Researcher: The target is the toxin HicA from Pseudomonadota: MNPEKTLIAVTSGKGVVSFSDLRRLLEGLGFRLARVSGSHHIYVHPSIPRPINIQSKGKDAKPYQVRQLRDIIKEFGLRLEE

The starting design is a nanobody: QVQLQESGGGLVQAGGSLRLSCAASGTIFSLSNMGWYRQAPGKERELVASILDVDSTYYADSVKGRFTISRDNAKNTVYLQMNSLKPEDTAVYYCAVEDLSTGGFFGGFDYWGQGTQVTVSS

The predicted pose of the binder on its target:
Amino acid sequence: MNPEKTLIAVTSGKGVVSFSDLRRLLEGLGFRLARVSGSHHIYVHPSIPRPINIQSKGKDAKPYQVRQLRDIIKEFGLRLEE
Amino acid sequence: QVQLQESGGGLVQAGGSLRLSCAASGTIFSLSNMGWYRQAPGKERELVASILDVDSTYYADSVKGRFTISRDNAKNTVYLQMNSLKPEDTAVYYCAVEDLSTGGFFGGFDYWGQGTQVTVSS
């Protein structure tokens, strides 16, 4: 799924979001993968004060993870980058 | 539990420099973000700087170019080099450590030091 469609799914709160699509969306929003330790994928963003931990279990993100990302996108006004 | 001890605060004239240190003891986290907050009287505590590693740092706009955060993982110590200090930098500075091994997106800073006073006179 391209990052634009994933962004719509995350912000609307509808649909299933795979961790693969979530990670692509994070990169499109300007996050950089800073560290991998086991299932933990730690992302950083220059405009966000604290790192984000994406811990994948199974194929798809859980609803609470999608909601947390939606809230981050809204709070910090994140937009897809080119 | 993690215990945090700040040092290096004090009184300094405007334009001067101070270096804060914070040593962490107790349980060592495999994944941690370390940082410095400050709180001036009557104001809310604000994040000054944080560090995951040398390539992954954050600075508040008010301190960019003047403050540098670093960490020594072998000593479990985080440093804040504060240059070109201004009276508005006067505050109690708190060390904080965030355990990133939890499963949430934001864990918050989980552990706090007792603070060290920095006073910048004009």

How does it sit on the target?

Modeller: Every complex here is a model, and every outcome is computed rather than measured. Numbering runs sequentially along each chain, with no antibody scheme. In the binder's CDR1, Leu31 rests against target Arg35, Ser37, His40 and Ile42. In CDR2, Asp53 forms a salt bridge with target Arg35, and Tyr58 covers target Ile48 and Pro49. CDR3 sets Leu100 against target Ile42 and Pro51, fits Phe105 between a strand and a helix, and brings Phe106 and Phe109 against target Arg50.

Researcher: That is our working design for the first round. Would the L52I variant be a stronger or a weaker candidate for binding?

Modeller: Weaker, the prediction says. Leu52 in CDR2 leans on target Arg35, and with isoleucine the binder has no reliable placement. Both are hydrophobic and equal in size, so branching closer to the backbone may be a poor fit here. Leucine stays.

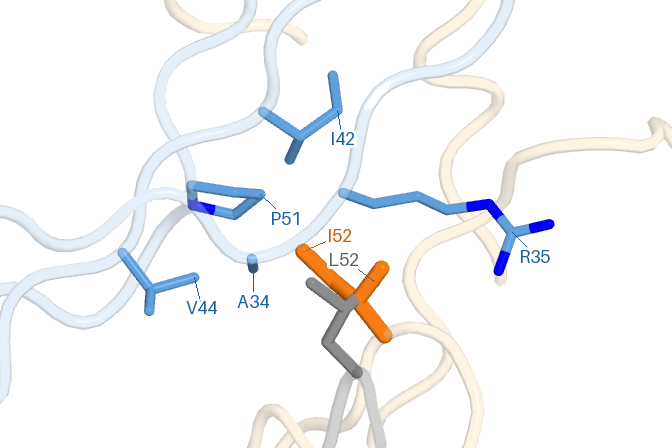
L52I is shown with the old side chain in gray, the new one in orange, and target Ala34, Arg35, Ile42, Val44 and Pro51 in blue. Here and below, any dashes link polar atoms that lie close in one sampled model; a bond that most other predictions lack is treated as absent in the text.

Researcher: Will the target be bound less tightly after S50T?

Modeller: No, about equally tightly in the model. Ser50 in CDR2 hydrogen-bonds to the backbone of target Pro49, and threonine, which also has a hydroxyl, keeps that bond. The extra methyl brings no evident benefit, so the working design retains serine.

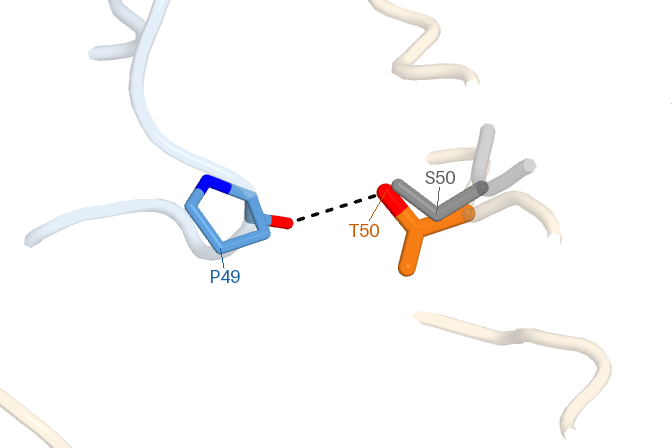
S50T is shown beside target Pro49.

Researcher: Give me a call on L100R: keep, cut, or indifferent?

Modeller: Cut; predicted binding worsens. Leu100 in CDR3 lies against target Ile42 and Pro51 and makes a backbone hydrogen bond to target Asn53. The arginine variant gives no dependable complex, plausibly because a long, charged side chain is a poor partner for that nonpolar patch.

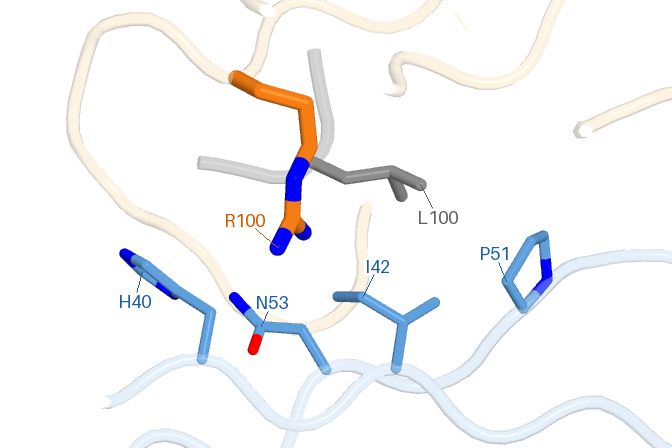
L100R is laid onto the earlier design's pose, with target His40, Ile42, Pro51 and Asn53.

Researcher: Is G103Y tolerated without loss of affinity?

Modeller: Yes, with predicted affinity essentially unchanged. Gly103 in CDR3 only grazes target Asn53. Tyrosine makes a backbone hydrogen bond to it, and binder Gly107 gains one to target Arg50. The ring itself finds no partner, and the added bonds bring no clear advantage, so glycine stays.

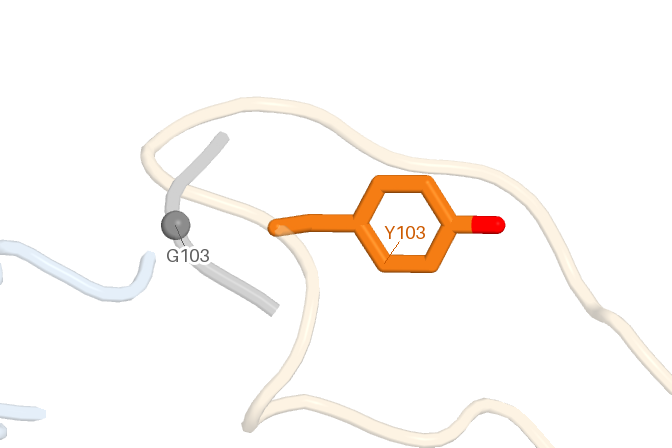
G103Y is shown with the old binder laid onto the new pose.

Researcher: Would F105Q make a stronger or a weaker candidate?

Modeller: Weaker, as modelled. Phe105 in CDR3 nestles among target Ile52, Ile54, Gln65, Gln68, Leu69 and Ile72, while its backbone hydrogen-bonds to target Asn53 and Gln68. With glutamine, the binding geometry becomes uncertain. A polar amide probably cannot replace the ring in this largely hydrophobic pocket, and the mutation is dropped.

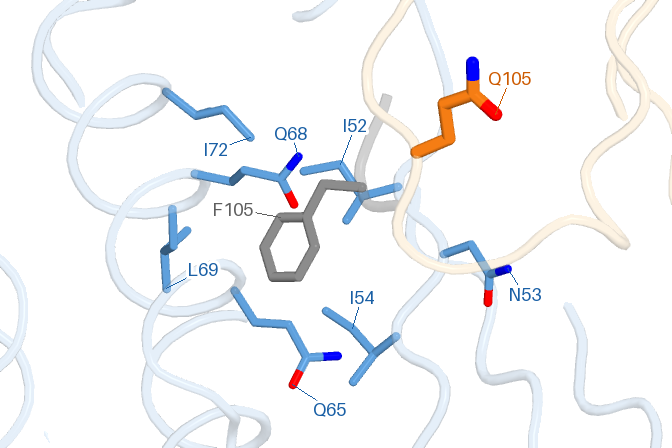
F105Q is laid onto the earlier design's pose, among target residues including Ile52, Ile54, Leu69 and Ile72.

Researcher: Will the target be held less tightly after S30K?

Modeller: No, it is expected to be held about as tightly. Ser30 in CDR1 has only glancing contact with target Arg35. Lysine makes a backbone hydrogen bond there, and the bond from binder Gly107 to target Arg50 appears again. Neither uses the new charge, and serine remains.

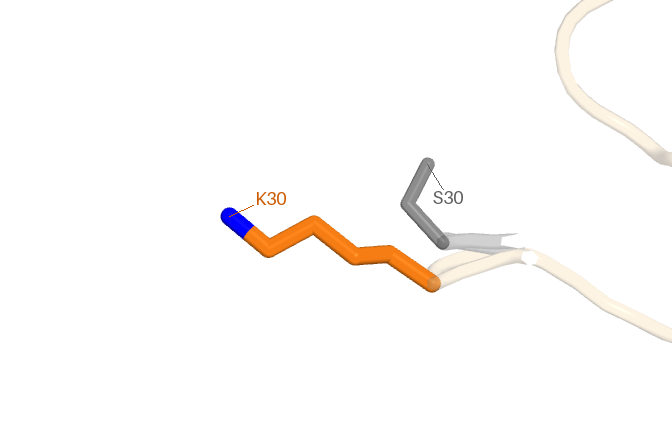
S30K is shown in close-up on the binder.

Researcher: What is your call on D53T: keep, cut, or indifferent?

Modeller: Cut; computed binding worsens sharply. Asp53 in CDR2 pairs its negative charge with target Arg35. Neutral threonine cannot form that salt bridge, and the variant has no trustworthy pose. The missing charge is the likely cause, though threonine also changes the shape.

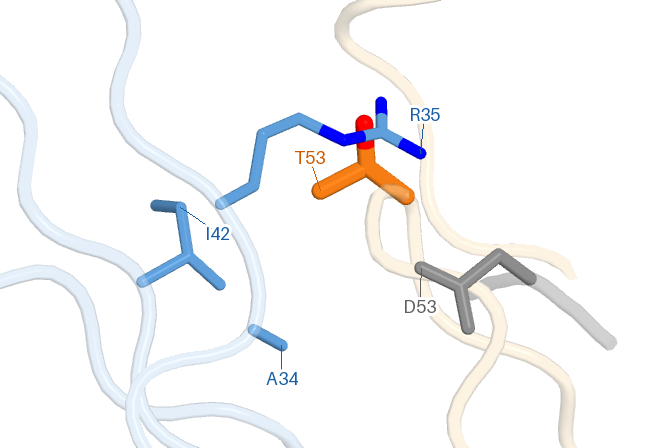
D53T is laid onto the earlier design's pose, near target Ala34, Arg35 and Ile42.

Researcher: Is S50D tolerated without losing affinity?

Modeller: No, predicted affinity is lost. The hydroxyl of binder Ser50 bonds to the backbone of target Pro49, whereas the aspartate variant cannot be placed with confidence. Serine and threonine can both donate a hydrogen bond to a backbone carbonyl, and charged aspartate cannot, which may explain the difference. Serine stays.

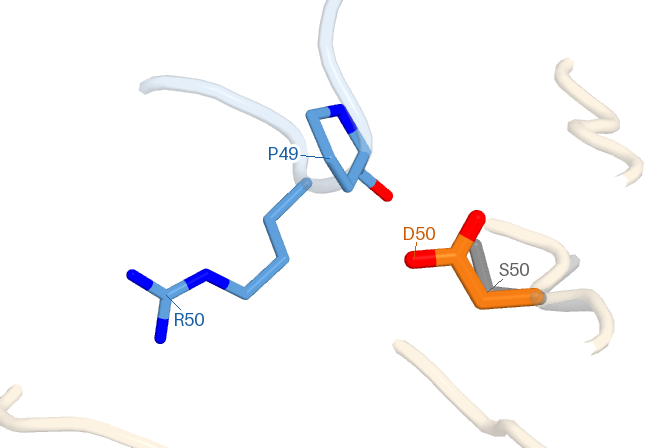
S50D is laid onto the earlier design's pose, beside target Pro49 and Arg50.

Researcher: Would the F105L variant be stronger or weaker?

Modeller: Neither; its predicted binding seems equivalent. Leucine keeps both backbone hydrogen bonds and the contacts with target Ile52, Ile54, Gln65 and Gln68. It no longer reaches target Leu69 or Ile72, while binder Leu52 gains contact with target Ile42. Taken with the glutamine result, this suggests the pocket needs hydrophobic bulk more than an aromatic ring. The working design retains phenylalanine.

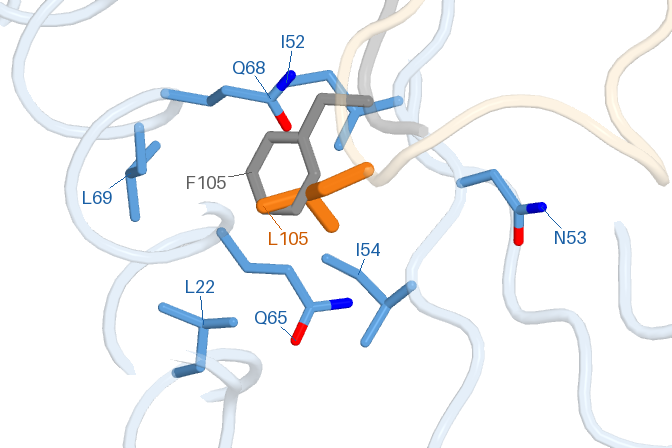
F105L is shown among target residues including Ile52, Ile54, Gln65 and Gln68.

Researcher: Will the target be bound less tightly after L31Y and D53L together?

Modeller: Yes, far less tightly, by prediction. Binder Leu31 fits against target Arg35, Ser37, His40 and Ile42, and binder Asp53 supplies the salt bridge to that same arginine. The double mutant finds no convincing arrangement. Tyrosine may crowd its site, and leucine removes the charge, but this round cannot separate the two effects. Neither is kept.

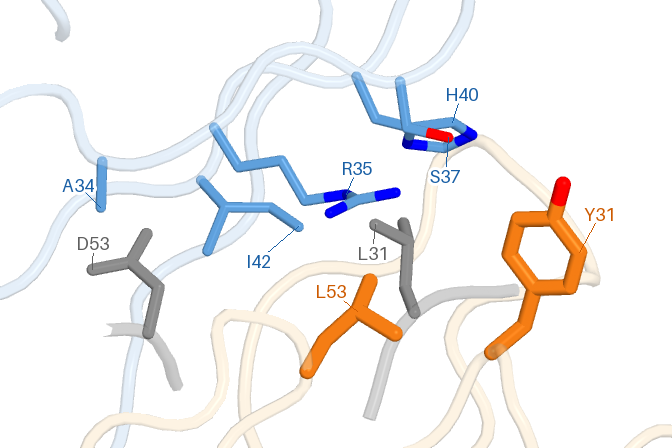
L31Y and D53L are shown with target Ala34, Arg35, Ser37, His40 and Ile42.

Researcher: Keep, cut, or indifferent on L100D?

Modeller: Cut; modelled binding is much worse. Leucine covers target Ile42 and Pro51, while aspartate leaves the binder's position unresolved. Both a positive and a negative residue now do poorly here, which points to a need for nonpolar contact. Burying a short carboxylate may be especially costly.

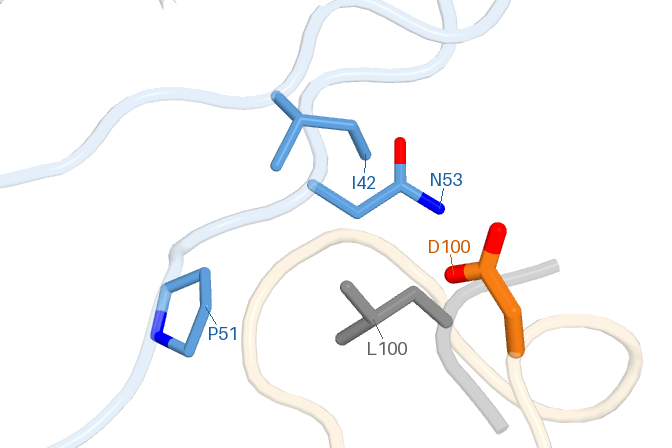
L100D is laid onto the earlier design's pose, with target Ile42, Pro51 and Asn53.

Researcher: Can the binder take D53S without loss of affinity?

Modeller: No, a large loss is predicted. Serine cannot replace the salt bridge to target Arg35, and no reliable complex emerges. Since small serine fares as badly as branched threonine, lost charge is a better explanation than crowding. Binder Asp53 stays.

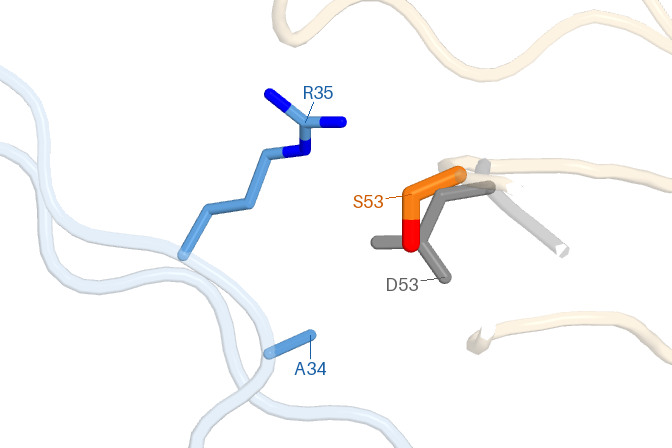
D53S is shown beside target Ala34 and Arg35.

Researcher: Would G104R give a stronger or a weaker candidate?

Modeller: Stronger, the prediction says. Gly104 in CDR3 brushes target Asn53 and Gln68, and arginine brushes only the former. Elsewhere, binder Leu52 gains a backbone hydrogen bond to target Arg35 and contact with target Ile42, and binder Gly107 bonds to target Arg50. Binder Phe105 loses its backbone bond to target Gln68. Arginine's own contacts do not explain the gain, though replacing a flexible glycine may help settle the loop. G104R joins the working design.

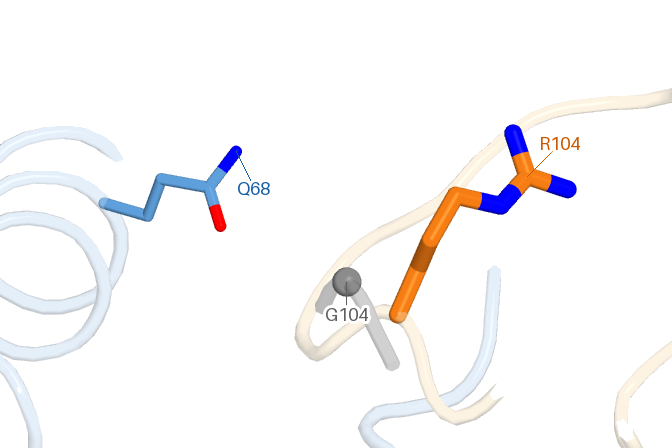
G104R is shown near target Gln68.

Researcher: Will binding be less tight after S101T with R104H?

Modeller: Yes, less tight in the model. In CDR3, position 101 still only skims target His40, and position 104 still only skims target Asn53. Binder Phe106 gains contact with target Ile52, but binder Leu52 loses its backbone bond to target Arg35. These small shifts offer no clear cause, and neither mutation can be blamed alone. The binder keeps Ser101 and Arg104.

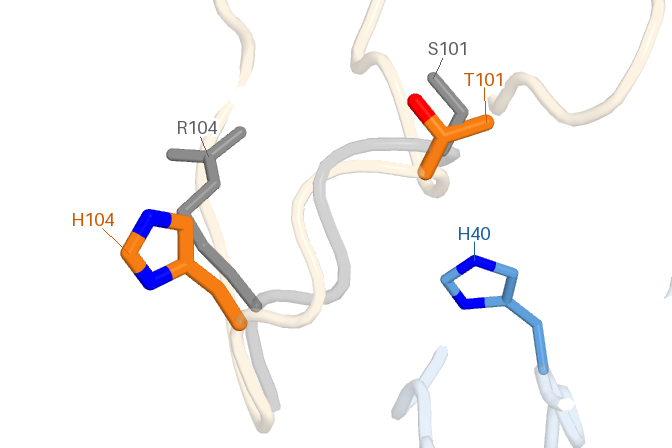
S101T and R104H are shown with target His40.

Researcher: Give me a call on F106Y: keep, cut, or indifferent?

Modeller: Keep; predicted binding improves. In CDR3, tyrosine lies against target Ile48, Arg50 and Ile72, just as phenylalanine does, and binder Leu52 loses its backbone bond to target Arg35. The contacts therefore leave the improvement unexplained. The hydroxyl might suit a partly exposed edge of the patch, but it has no modelled hydrogen bond to the target. The working design now carries G104R and F106Y.

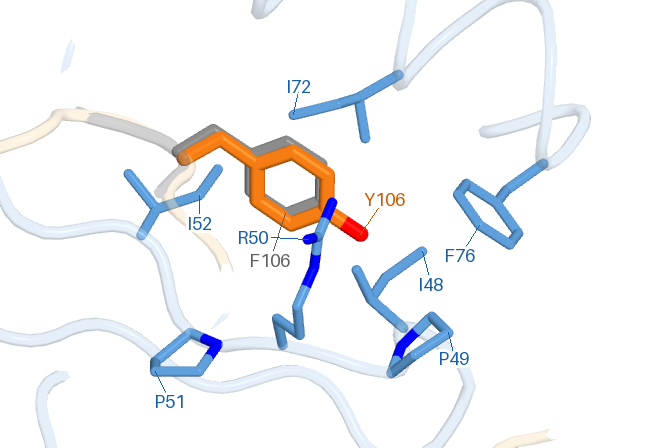
F106Y is shown among target residues including Ile48, Arg50, Ile72 and Phe76.

Researcher: Is S101M tolerated without loss of affinity?

Modeller: Yes, with computed affinity about the same. Binder Ser101 hardly reaches target His40, whereas the longer methionine rests against it. That extra contact may be offset by the cost of restraining a flexible side chain. Serine remains.

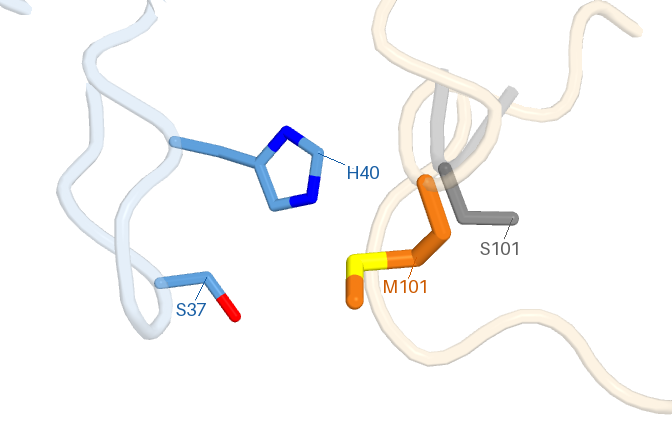
S101M is shown beside target Ser37 and His40.

Researcher: Would S56T with E98Q be stronger or weaker?

Modeller: Neither; the pair is predicted to be about equivalent. In CDR2, threonine keeps serine's contact with target Val44 but loses its hydrogen bond to target Arg32. In CDR3, position 98 stays at the fringe of target Pro51. Binder Leu52 gains contact with target Arg35, and binder Tyr106 gains a backbone bond to target Gln68, while binder Asn33 and Tyr58 lose contact with target Pro51 and Ser47, respectively. The gains and losses may cancel, and neither mutation is carried forward.

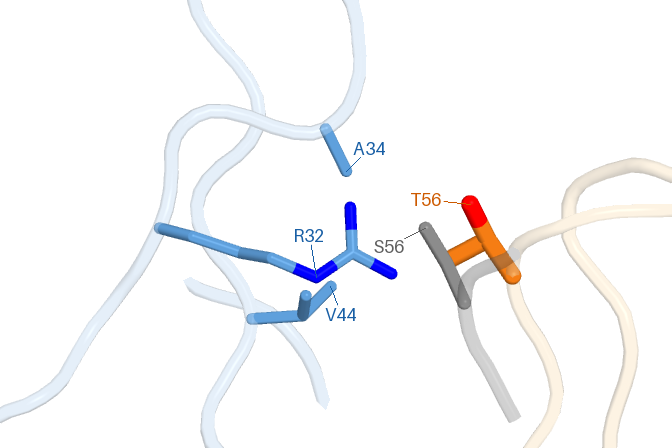
S56T is shown with target Arg32, Ala34 and Val44.

Researcher: Will the target be bound less tightly after N33D?

Modeller: Yes, much less tightly, as computed. Asn33 in CDR1 sits against target Pro51, and with aspartate the model cannot settle on a binding mode. The two side chains are nearly the same shape, so the likely problem is a charge shielded from water beside a nonpolar ring. Asparagine stays.

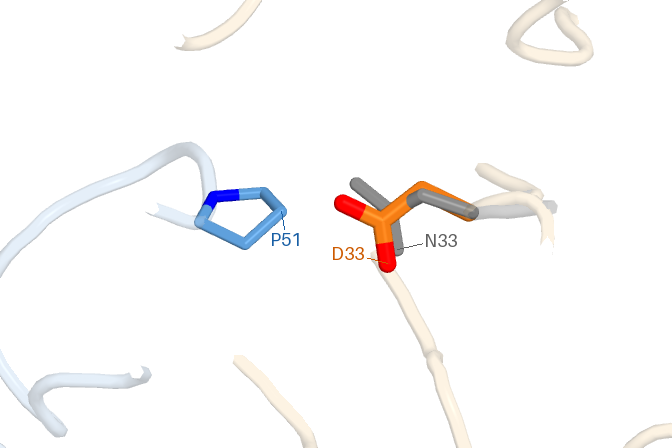
N33D is laid onto the earlier design's pose, beside target Pro51.

Researcher: And your call on E98Q with G108D: keep, cut, or indifferent?

Modeller: Keep; binding is predicted to improve. Gly108 in CDR3 has only marginal contact with target Arg50, and aspartate forms a salt bridge with it. Binder Glu98 lightly contacts target Pro51, and glutamine lightly contacts both that proline and target Arg50. The new charge pair is a plausible explanation, but neither mutation appears alone, so the gain belongs to the two together. Both enter the working design.

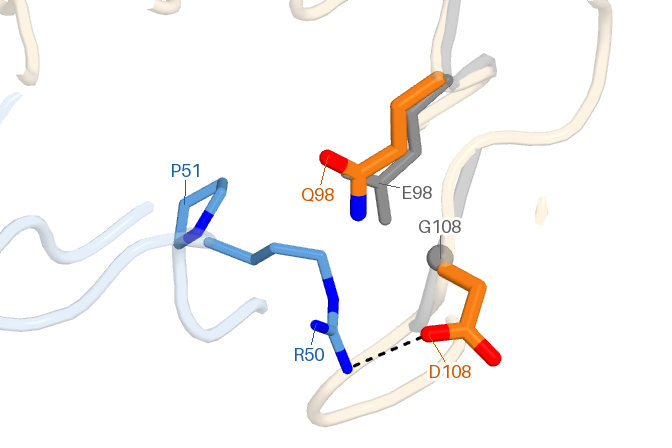
E98Q and G108D are shown with target Arg50 and Pro51.

Researcher: Which design is best overall?

Modeller: The one carrying E98Q, G104R, F106Y and G108D, all in CDR3. It is predicted to bind far better than the start, and its interface is modelled with confidence. Its sequence is: QVQLQESGGGLVQAGGSLRLSCAASGTIFSLSNMGWYRQAPGKERELVASILDVDSTYYADSVKGRFTISRDNAKNTVYLQMNSLKPEDTAVYYCAVQDLSTGRFYGDFDYWGQGTQVTVSS

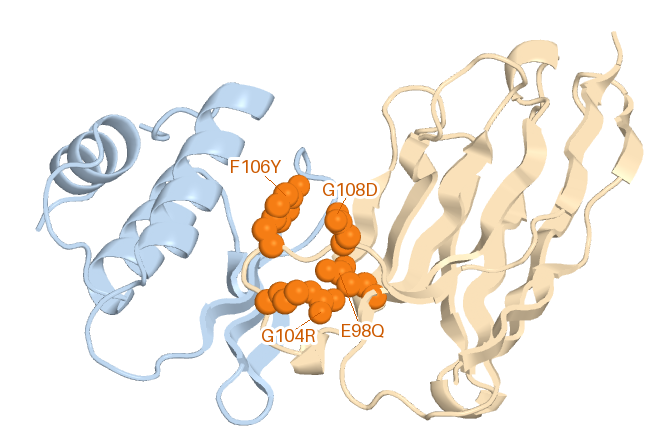
The whole final complex is shown with the target in pale blue, the binder in pale orange, and side chains that differ from the start as orange spheres.

Researcher: What does this target want from a binder?

Modeller: The predictions favor a hydrophobic core supplied by CDR3. That means leucine at binder position 100 against target Ile42 and Pro51, phenylalanine or leucine at 105 in the pocket by target Ile52, and tyrosine at 106 against target Ile48, Arg50 and Ile72. Backbone hydrogen bonds tie this loop to target Asn53, and binder Leu31 and Tyr58 extend the contact surface.

Around that core, they favor charge in particular places. Binder position 53 prefers aspartate, apparently for target Arg35, although that salt bridge is seen in the starting model and is not among the final contacts. Binder Asp108, introduced with Gln98, pairs with target Arg50, and arginine is favored at binder position 104 despite little direct contact. Binder position 50 suits a small hydroxyl that can reach the backbone of target Pro49.

The binder changes to avoid are charge at 100, glutamine at 105, isoleucine at 52, neutral replacements at 53, and aspartate at 33 or 50. Although the target presents several arginines, an added acid appears costly where it faces a proline ring or a backbone carbonyl.